# Designing a minibinder against a Micromonospora winged helix-turn-helix protein

The binder covers a largely helical surface of its target, a winged helix-turn-helix domain-containing protein from an unclassified Micromonospora. Tryptophan, methionine, leucine and alanine lend this surface a nonpolar character, neighbouring loops add prolines, and several arginines supply positive charge.

The target sequence, possibly one domain of the protein: MLSFGDVRLDETGRRAWIGNRLSAARLGWREFLVLRVLVQARGLPCTAERIWHAMPAAMRPPRTNQIGVIIHRLRARLGRELIVTGGGGWRVADAERPEPVRLSPPDAT

The starting minibinder, 92 residues long: SEELRRLLRRNVRSFIARAYDENGNPKPGGRPPAEEDFLDDLEEAAGAPLTEADADAALRALRAYTADGGASEDELIDRLAAIVREVRRRNQ

Predicted starting complex, target first:
Amino acid sequence: MLSFGDVRLDETGRRAWIGNRLSAARLGWREFLVLRVLVQARGLPCTAERIWHAMPAAMRPPRTNQIGVIIHRLRARLGRELIVTGGGGWRVADAERPEPVRLSPPDAT
Amino acid sequence: SEELRRLLRRNVRSFIARAYDENGNPKPGGRPPAEEDFLDDLEEAAGAPLTEADADAALRALRAYTADGGASEDELIDRLAAIVREVRRRNQ
Repeated sequence: MLSFGDVRLDETGRRAWIGNRLSAARLGWREFLVLRVLVQARGLPCTAERIWHAMPAAMRPPRTNQIGVIIHRLRARLGRELIVTGGGGWRVADAERPEPVRLSPPDAT
Repeated sequence: SEELRRLLRRNVRSFIARAYDENGNPKPGGRPPAEEDFLDDLEEAAGAPLTEADADAALRALRAYTADGGASEDELIDRLAAIVREVRRRNQ
């Protein structure tokens, strides 16, 4: 079983346990692979390119920018605060590492 | 077996129907979810979990089938059946 932060993964069943939840979420094939890359990085931000290249070739989406679509689906399924955007990519939130506080809205463009 | 081959043929044809329109044109955005469904169908046919390597091999076989001048349907079914037999053997 692979784990980091609040995430525990069962690679055989493509299941993830989040925090203290009693039941696992069963993930889509590409969702599981992307989340595993982030868990294996142990909090180091992963760029779309790094995630894409870590996937088996046949499992990769056509373009690297489609990794963000998979991240969006993971957030929707597992909780919006689980995966943090930053450092040119994404990472699994570490419970002991606070989220940066937003002081203003993003630029209008 | 002939029963496995019939099931795999049905699964392949379901994939094609999900990913392509009646004119044989790819549906926009249709292939990635169709591939996910295909892998789920293959796992069901196997009766045991596929590994990441099994899933990758199945998608490679599917791409060889759908490529211009690609493999025949029977060649694809042969490759998929080999994957299923190996999955079943590992899980006995």

All structures and effects on binding described here are computed predictions, not laboratory measurements.

At the start, the binder's second helix faces target Trp29, Met59, Arg14, Arg26 and Arg30. Its third helix reaches target Trp29, Leu33, Arg36 and the stretch from Pro56 to Met59. Every mutation is made in the binder, and each trial is compared with the baseline, the best design so far.

## Trial 1: Leu39→Asp and Pro49→Thr

With Leu39→Asp and Pro49→Thr, predicted affinity falls sharply. In the baseline, Leu39 on helix 2 rests against target Trp29 and Met59, while loop residue Pro49 meets target Thr12. The variant cannot be placed reliably on the target. A charge in that nonpolar contact is a plausible cause, although either mutation could contribute.

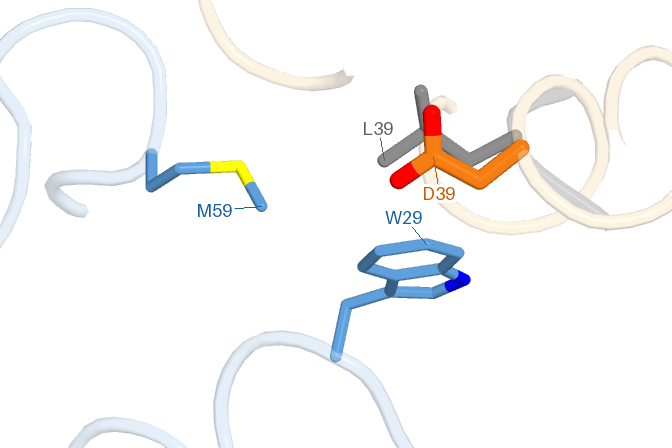
Leu39→Asp is overlaid on the earlier pose near target Trp29 and Met59, with the old side chain gray, the new one orange and target residues blue. In every panel, a dashed line is a polar contact in that particular model; the text counts only contacts that most of the models share.

## Trial 2: Pro33→Asp

Pro33→Asp is superior by the score and enters the baseline. The proline, early in helix 2, has no steady contact with the target, whereas aspartate forms a salt bridge with target Arg73. Pairing with this additional positive charge probably explains the gain.

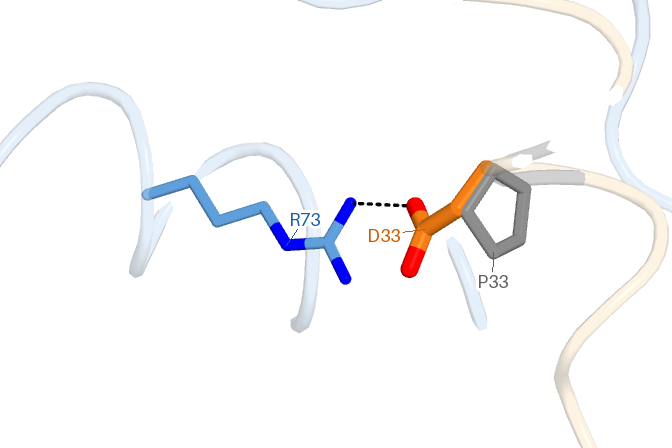
Pro33→Asp is shown beside target Arg73.

## Trial 3: Leu39→Tyr

Leu39→Tyr makes predicted affinity fall steeply. Leucine's contacts with target Trp29 and Met59 give way to an uncertain binding arrangement. Tyrosine brings a rigid ring and a polar hydroxyl, a combination that may fit this nonpolar site poorly.

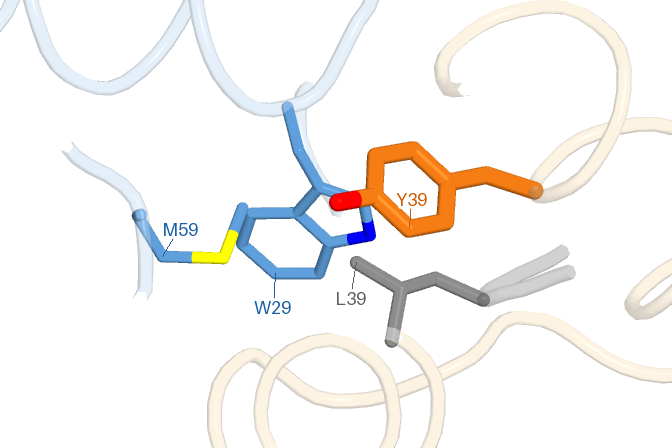
Leu39→Tyr appears with target Trp29 and Met59.

## Trial 4: Leu39→Trp and Glu43→Ala

The pair Leu39→Trp and Glu43→Ala is far inferior by the score. Baseline Glu43, a helical turn beyond Leu39, pairs with target Arg14 and touches Trp29. No dependable complex emerges for the variant. Tryptophan may crowd the interface and alanine cannot form a salt bridge, but their effects are not separated.

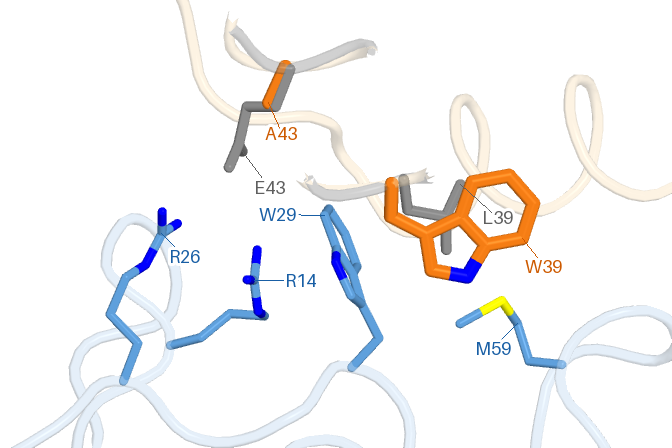
Leu39→Trp and Glu43→Ala are overlaid on the earlier pose with target Arg14, Arg26, Trp29 and Met59.

## Trial 5: Glu36→Arg

After Glu36→Arg, predicted affinity falls a long way. From helix 2, Glu36 hydrogen-bonds to the backbone of target Trp29 and Arg30, lies against Trp29 and forms a salt bridge with Arg30. With arginine, the binder's placement becomes doubtful. A carboxylate can accept hydrogen bonds from backbone NH groups; arginine's side chain cannot, and it probably repels target Arg30 too.

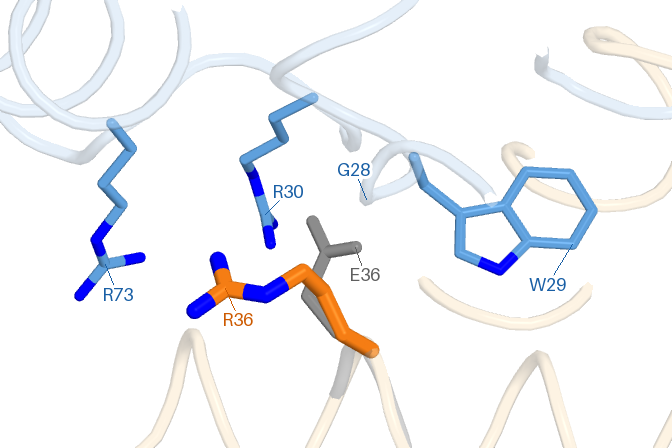
Glu36→Arg is overlaid on the earlier pose near target Gly28, Trp29, Arg30 and Arg73.

## Trial 6: Leu39→Phe and Glu52→Tyr

Together, Leu39→Phe and Glu52→Tyr are inferior by the score. Phe39 still touches target Trp29 and Met59, so a ring can be accommodated here. On helix 3, Tyr52 gives up glutamate's salt bridge to target Arg36 and its contact with Pro56. It keeps target Leu33, reaches Arg14, Trp29, Phe32 and Met59, and hydrogen-bonds to the Trp29 backbone.

Meanwhile, binder Pro49, Leu50 and Ala55 lose touch with target Thr12, Trp29 and Met59, respectively. The new contacts apparently fail to repay these losses, though neither mutation is tested alone.

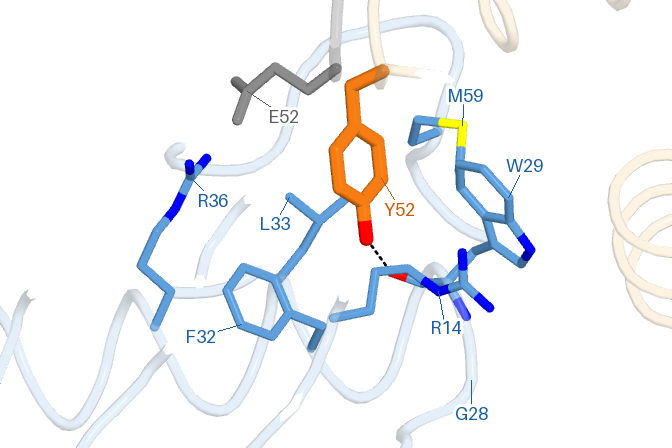
Glu52→Tyr is shown among target residues including Trp29, Phe32, Leu33 and Arg36.

## Trial 7: Glu36→Arg and Glu43→Phe

Combining Glu36→Arg with Glu43→Phe makes predicted affinity fall heavily. The acids that pair with target Arg30 and Arg14 are both removed, and the model finds no convincing arrangement. Since Glu36→Arg causes a large fall by itself, this trial says little about phenylalanine.

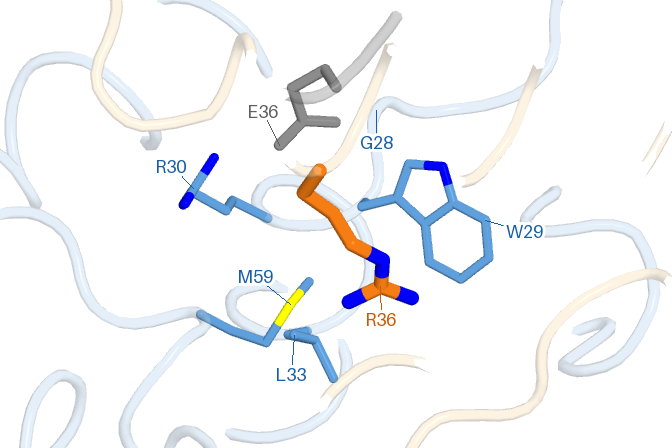
Glu36→Arg is superimposed on the earlier pose with target Gly28, Trp29, Arg30, Leu33 and Met59.

## Trial 8: Glu43→Trp and Pro49→His

A design carrying Glu43→Trp and Pro49→His is markedly inferior by the score. Baseline Glu43 meets target Arg14 and Trp29, and Pro49 meets target Thr12, but the variant's contacts cannot be trusted. Losing the salt bridge, adding bulk or loosening the loop by removing proline could each matter.

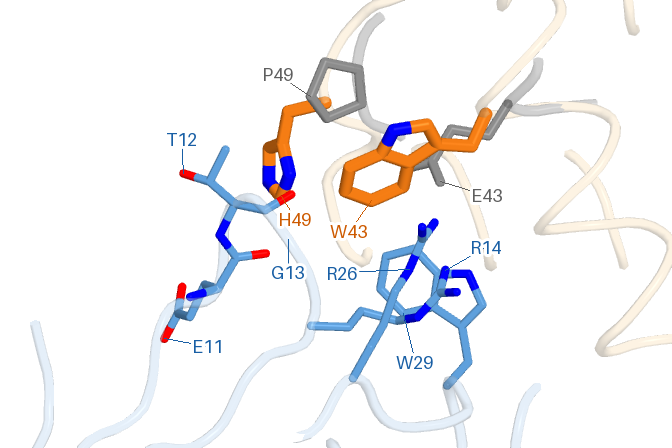
Glu43→Trp and Pro49→His appear near target Thr12, Arg14, Arg26 and Trp29.

## Trial 9: Asp33→Glu and Asp56→Tyr

With Asp33→Glu and Asp56→Tyr, predicted affinity falls. Glu33 preserves the salt bridge to target Arg73. Tyr56, on helix 3, still touches target Pro56 and Ala58 and adds Met59, but lacks aspartate's hydrogen bond to the Ala58 backbone.

Binder Asp40 also loses its hydrogen bond to target Trp29, while Leu39 and Pro49 part from target Met59 and Thr12. The contacts make tyrosine the likelier cause without isolating it.

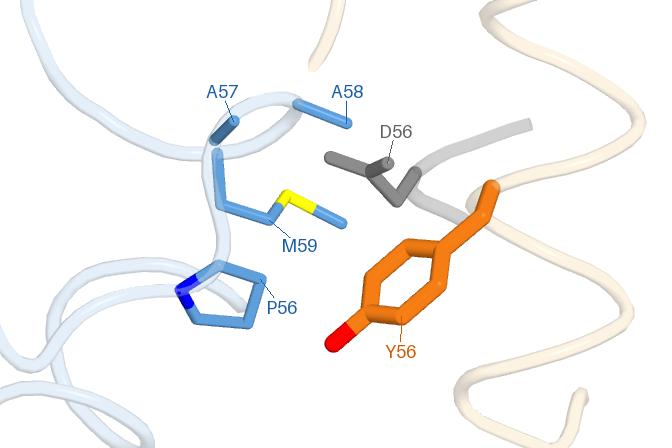
Asp56→Tyr is shown alongside target Pro56, Ala57, Ala58 and Met59.

## Trial 10: Glu35→Gln and Glu36→Gln

Glu35→Gln with Glu36→Gln proves far inferior by the score. Both helix 2 glutamates form salt bridges with target Arg30, and without them the predicted complex is unreliable. Glutamine is similar in size but neutral, which suggests that negative charge matters at one or both positions.

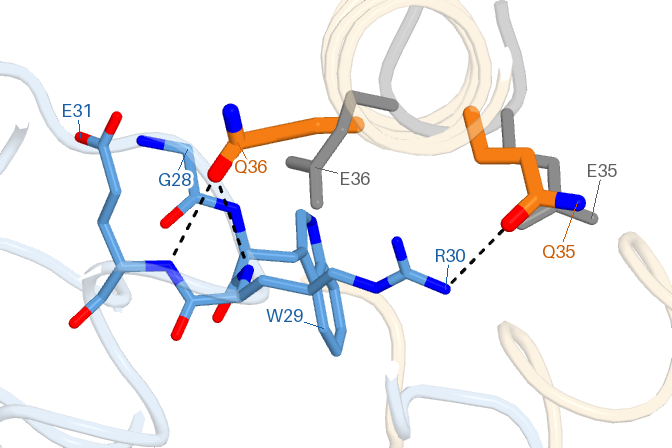
Glu35→Gln and Glu36→Gln are drawn with target Gly28, Trp29, Arg30 and Glu31.

## Trial 11: Leu39→Val and Asp40→Trp

On introducing Leu39→Val and Asp40→Trp, predicted affinity falls sharply. Baseline Asp40, on helix 2, pairs with target Arg14 and hydrogen-bonds to Trp29. The variant has no well-defined docking position. Tryptophan removes the charge, and the shorter valine may not reach target Trp29 and Met59 as leucine does.

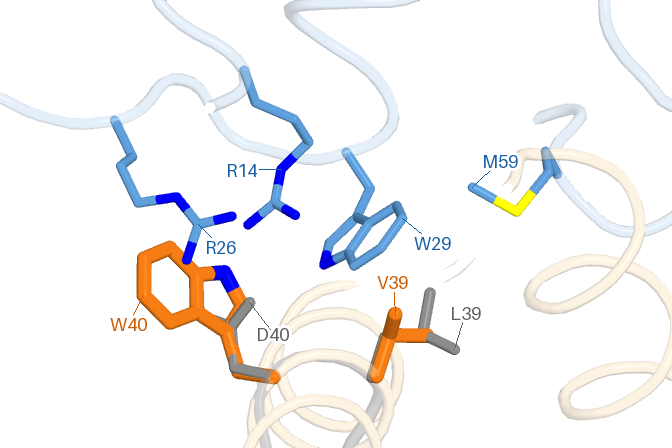
Leu39→Val and Asp40→Trp are overlaid on the earlier pose beside target Arg14, Arg26, Trp29 and Met59.

## Trial 12: Asp40→Glu and Ala55→Phe

Asp40→Glu and Ala55→Phe leave the design greatly inferior by the score. Baseline Ala55, on helix 3, sits against target Trp29 and Met59, and the variant's placement is uncertain. Phenylalanine may overfill that space, or the longer acid at position 40 may misalign with target Arg14 and Trp29.

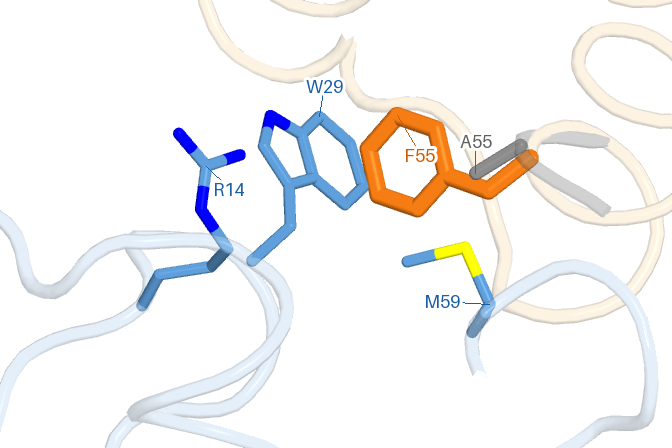
Ala55→Phe is superimposed on the earlier pose near target Arg14, Trp29 and Met59.

## Trial 13: Tyr20→Phe and Arg79→Leu

With Tyr20→Phe in a loop and Arg79→Leu in helix 4, predicted affinity falls. Neither position steadily touches the target before or after. Even so, binder Asp40 loses its hydrogen bond to target Trp29, and Ala55 separates from target Met59. The contacts do not explain how these mutations reach the interface.

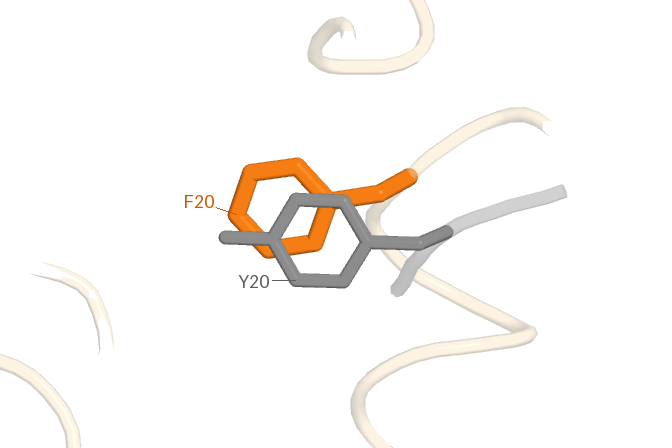
Tyr20→Phe is shown with no target residue close enough to draw.

## Trial 14: Glu35→Asp and Glu43→Phe

The combination of Glu35→Asp and Glu43→Phe is inferior by the score by a wide margin. The original glutamates pair with target Arg30 and Arg14, respectively, while the variant yields no trustworthy interface. Aspartate may be too short, and phenylalanine has no charge to offer, so either could be responsible.

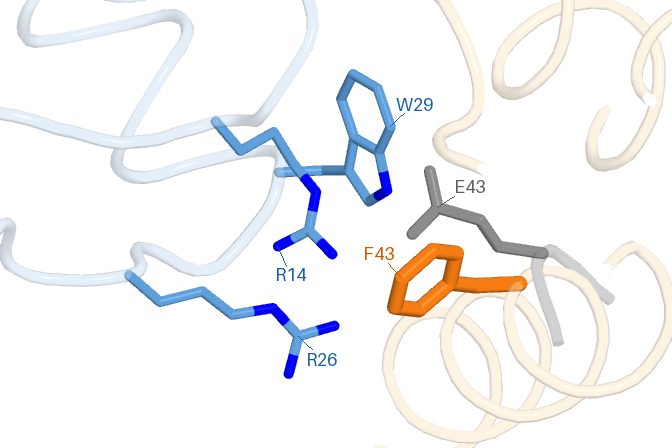
Glu43→Phe appears with target Arg14, Arg26 and Trp29.

## Trial 15: Pro32→Leu and Arg63→Gln

With Pro32→Leu and Arg63→Gln, predicted affinity rises substantially, and both join Asp33 in the baseline. Early in helix 2, Pro32 makes a backbone hydrogen bond to target Arg30; Leu32 instead nestles against target Pro61 and Pro62. On helix 3, Gln63 retains arginine's contact with target Ala58 and the hydrogen bond to its backbone.

The gain may come from the new nonpolar contact, from less positive charge near target Arg30, or from both. It arrives even though binder Leu39 and Pro49 lose contact with target Met59 and Thr12, and Asp40 loses its hydrogen bond to target Trp29.

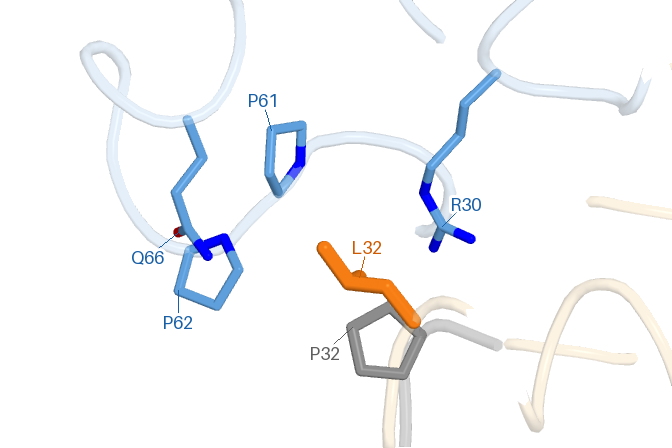
Pro32→Leu is shown with target Arg30, Pro61, Pro62 and Gln66.

## Trial 16: Leu50→Phe and Glu52→Asp

Leu50→Phe with Glu52→Asp is superior by the score, and both are kept. Loop residue Leu50 only grazes target Trp29, whereas phenylalanine lies against it. Asp52 keeps the salt bridge to target Arg36 while shedding glutamate's contacts with Trp29 and Leu33.

Binder Leu39 regains target Met59, Asp40 recovers its hydrogen bond to target Trp29, and Glu36 shifts its packing from target Gly28 to Arg30. A snugger fit around the tryptophan may explain the gain, but the credit cannot be divided.

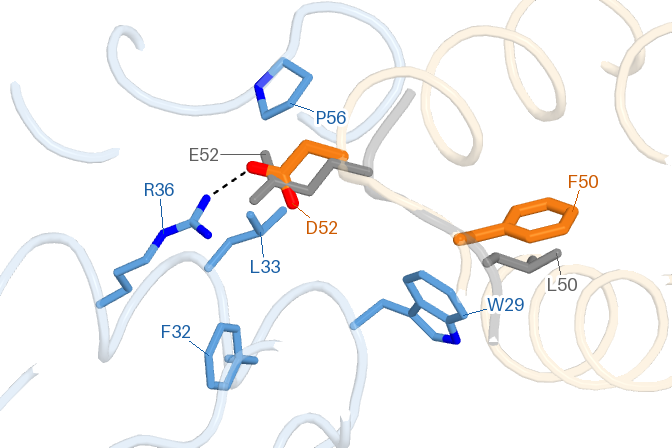
Leu50→Phe and Glu52→Asp are drawn with target Trp29, Phe32, Leu33, Arg36 and Pro56.

## The resulting design

The best design carries Pro32→Leu, Pro33→Asp, Leu50→Phe, Glu52→Asp and Arg63→Gln. It is far superior to the start by the score, and its interface is predicted with confidence.

Its sequence: SEELRRLLRRNVRSFIARAYDENGNPKPGGRLDAEEDFLDDLEEAAGAPFTDADADAALRALQAYTADGGASEDELIDRLAAIVREVRRRNQ

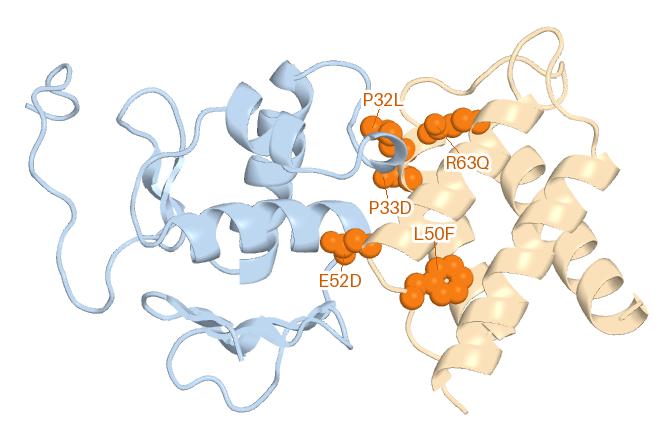
The whole final complex shows the target in pale blue and the binder in pale orange, with side chains that differ from the start as orange spheres.

## What this target wants from a binder

The predictions favor closely fitted nonpolar side chains around target Trp29 and Met59, supplied by binder Leu39, Phe50, Ala55 and Leu59, with Leu32 extending coverage to target Pro61 and Pro62.

They also favor acids facing the target's arginines: binder Asp33 for Arg73, Glu35 and Glu36 for Arg30, Asp40 and Glu43 for the Arg14 and Arg26 region, and Asp52 for Arg36. Binder Glu36, Asp56 and the neutral Gln63 add hydrogen bonds to the target's backbone.

Single mutations give the clearest evidence, favoring aspartate at binder position 33 and disfavoring arginine at 36 and tyrosine at 39. Paired mutations suggest, less directly, avoiding other replacements of Leu39, loss of the helix 2 acids, and aromatic bulk at 40, 43, 52, 55 or 56.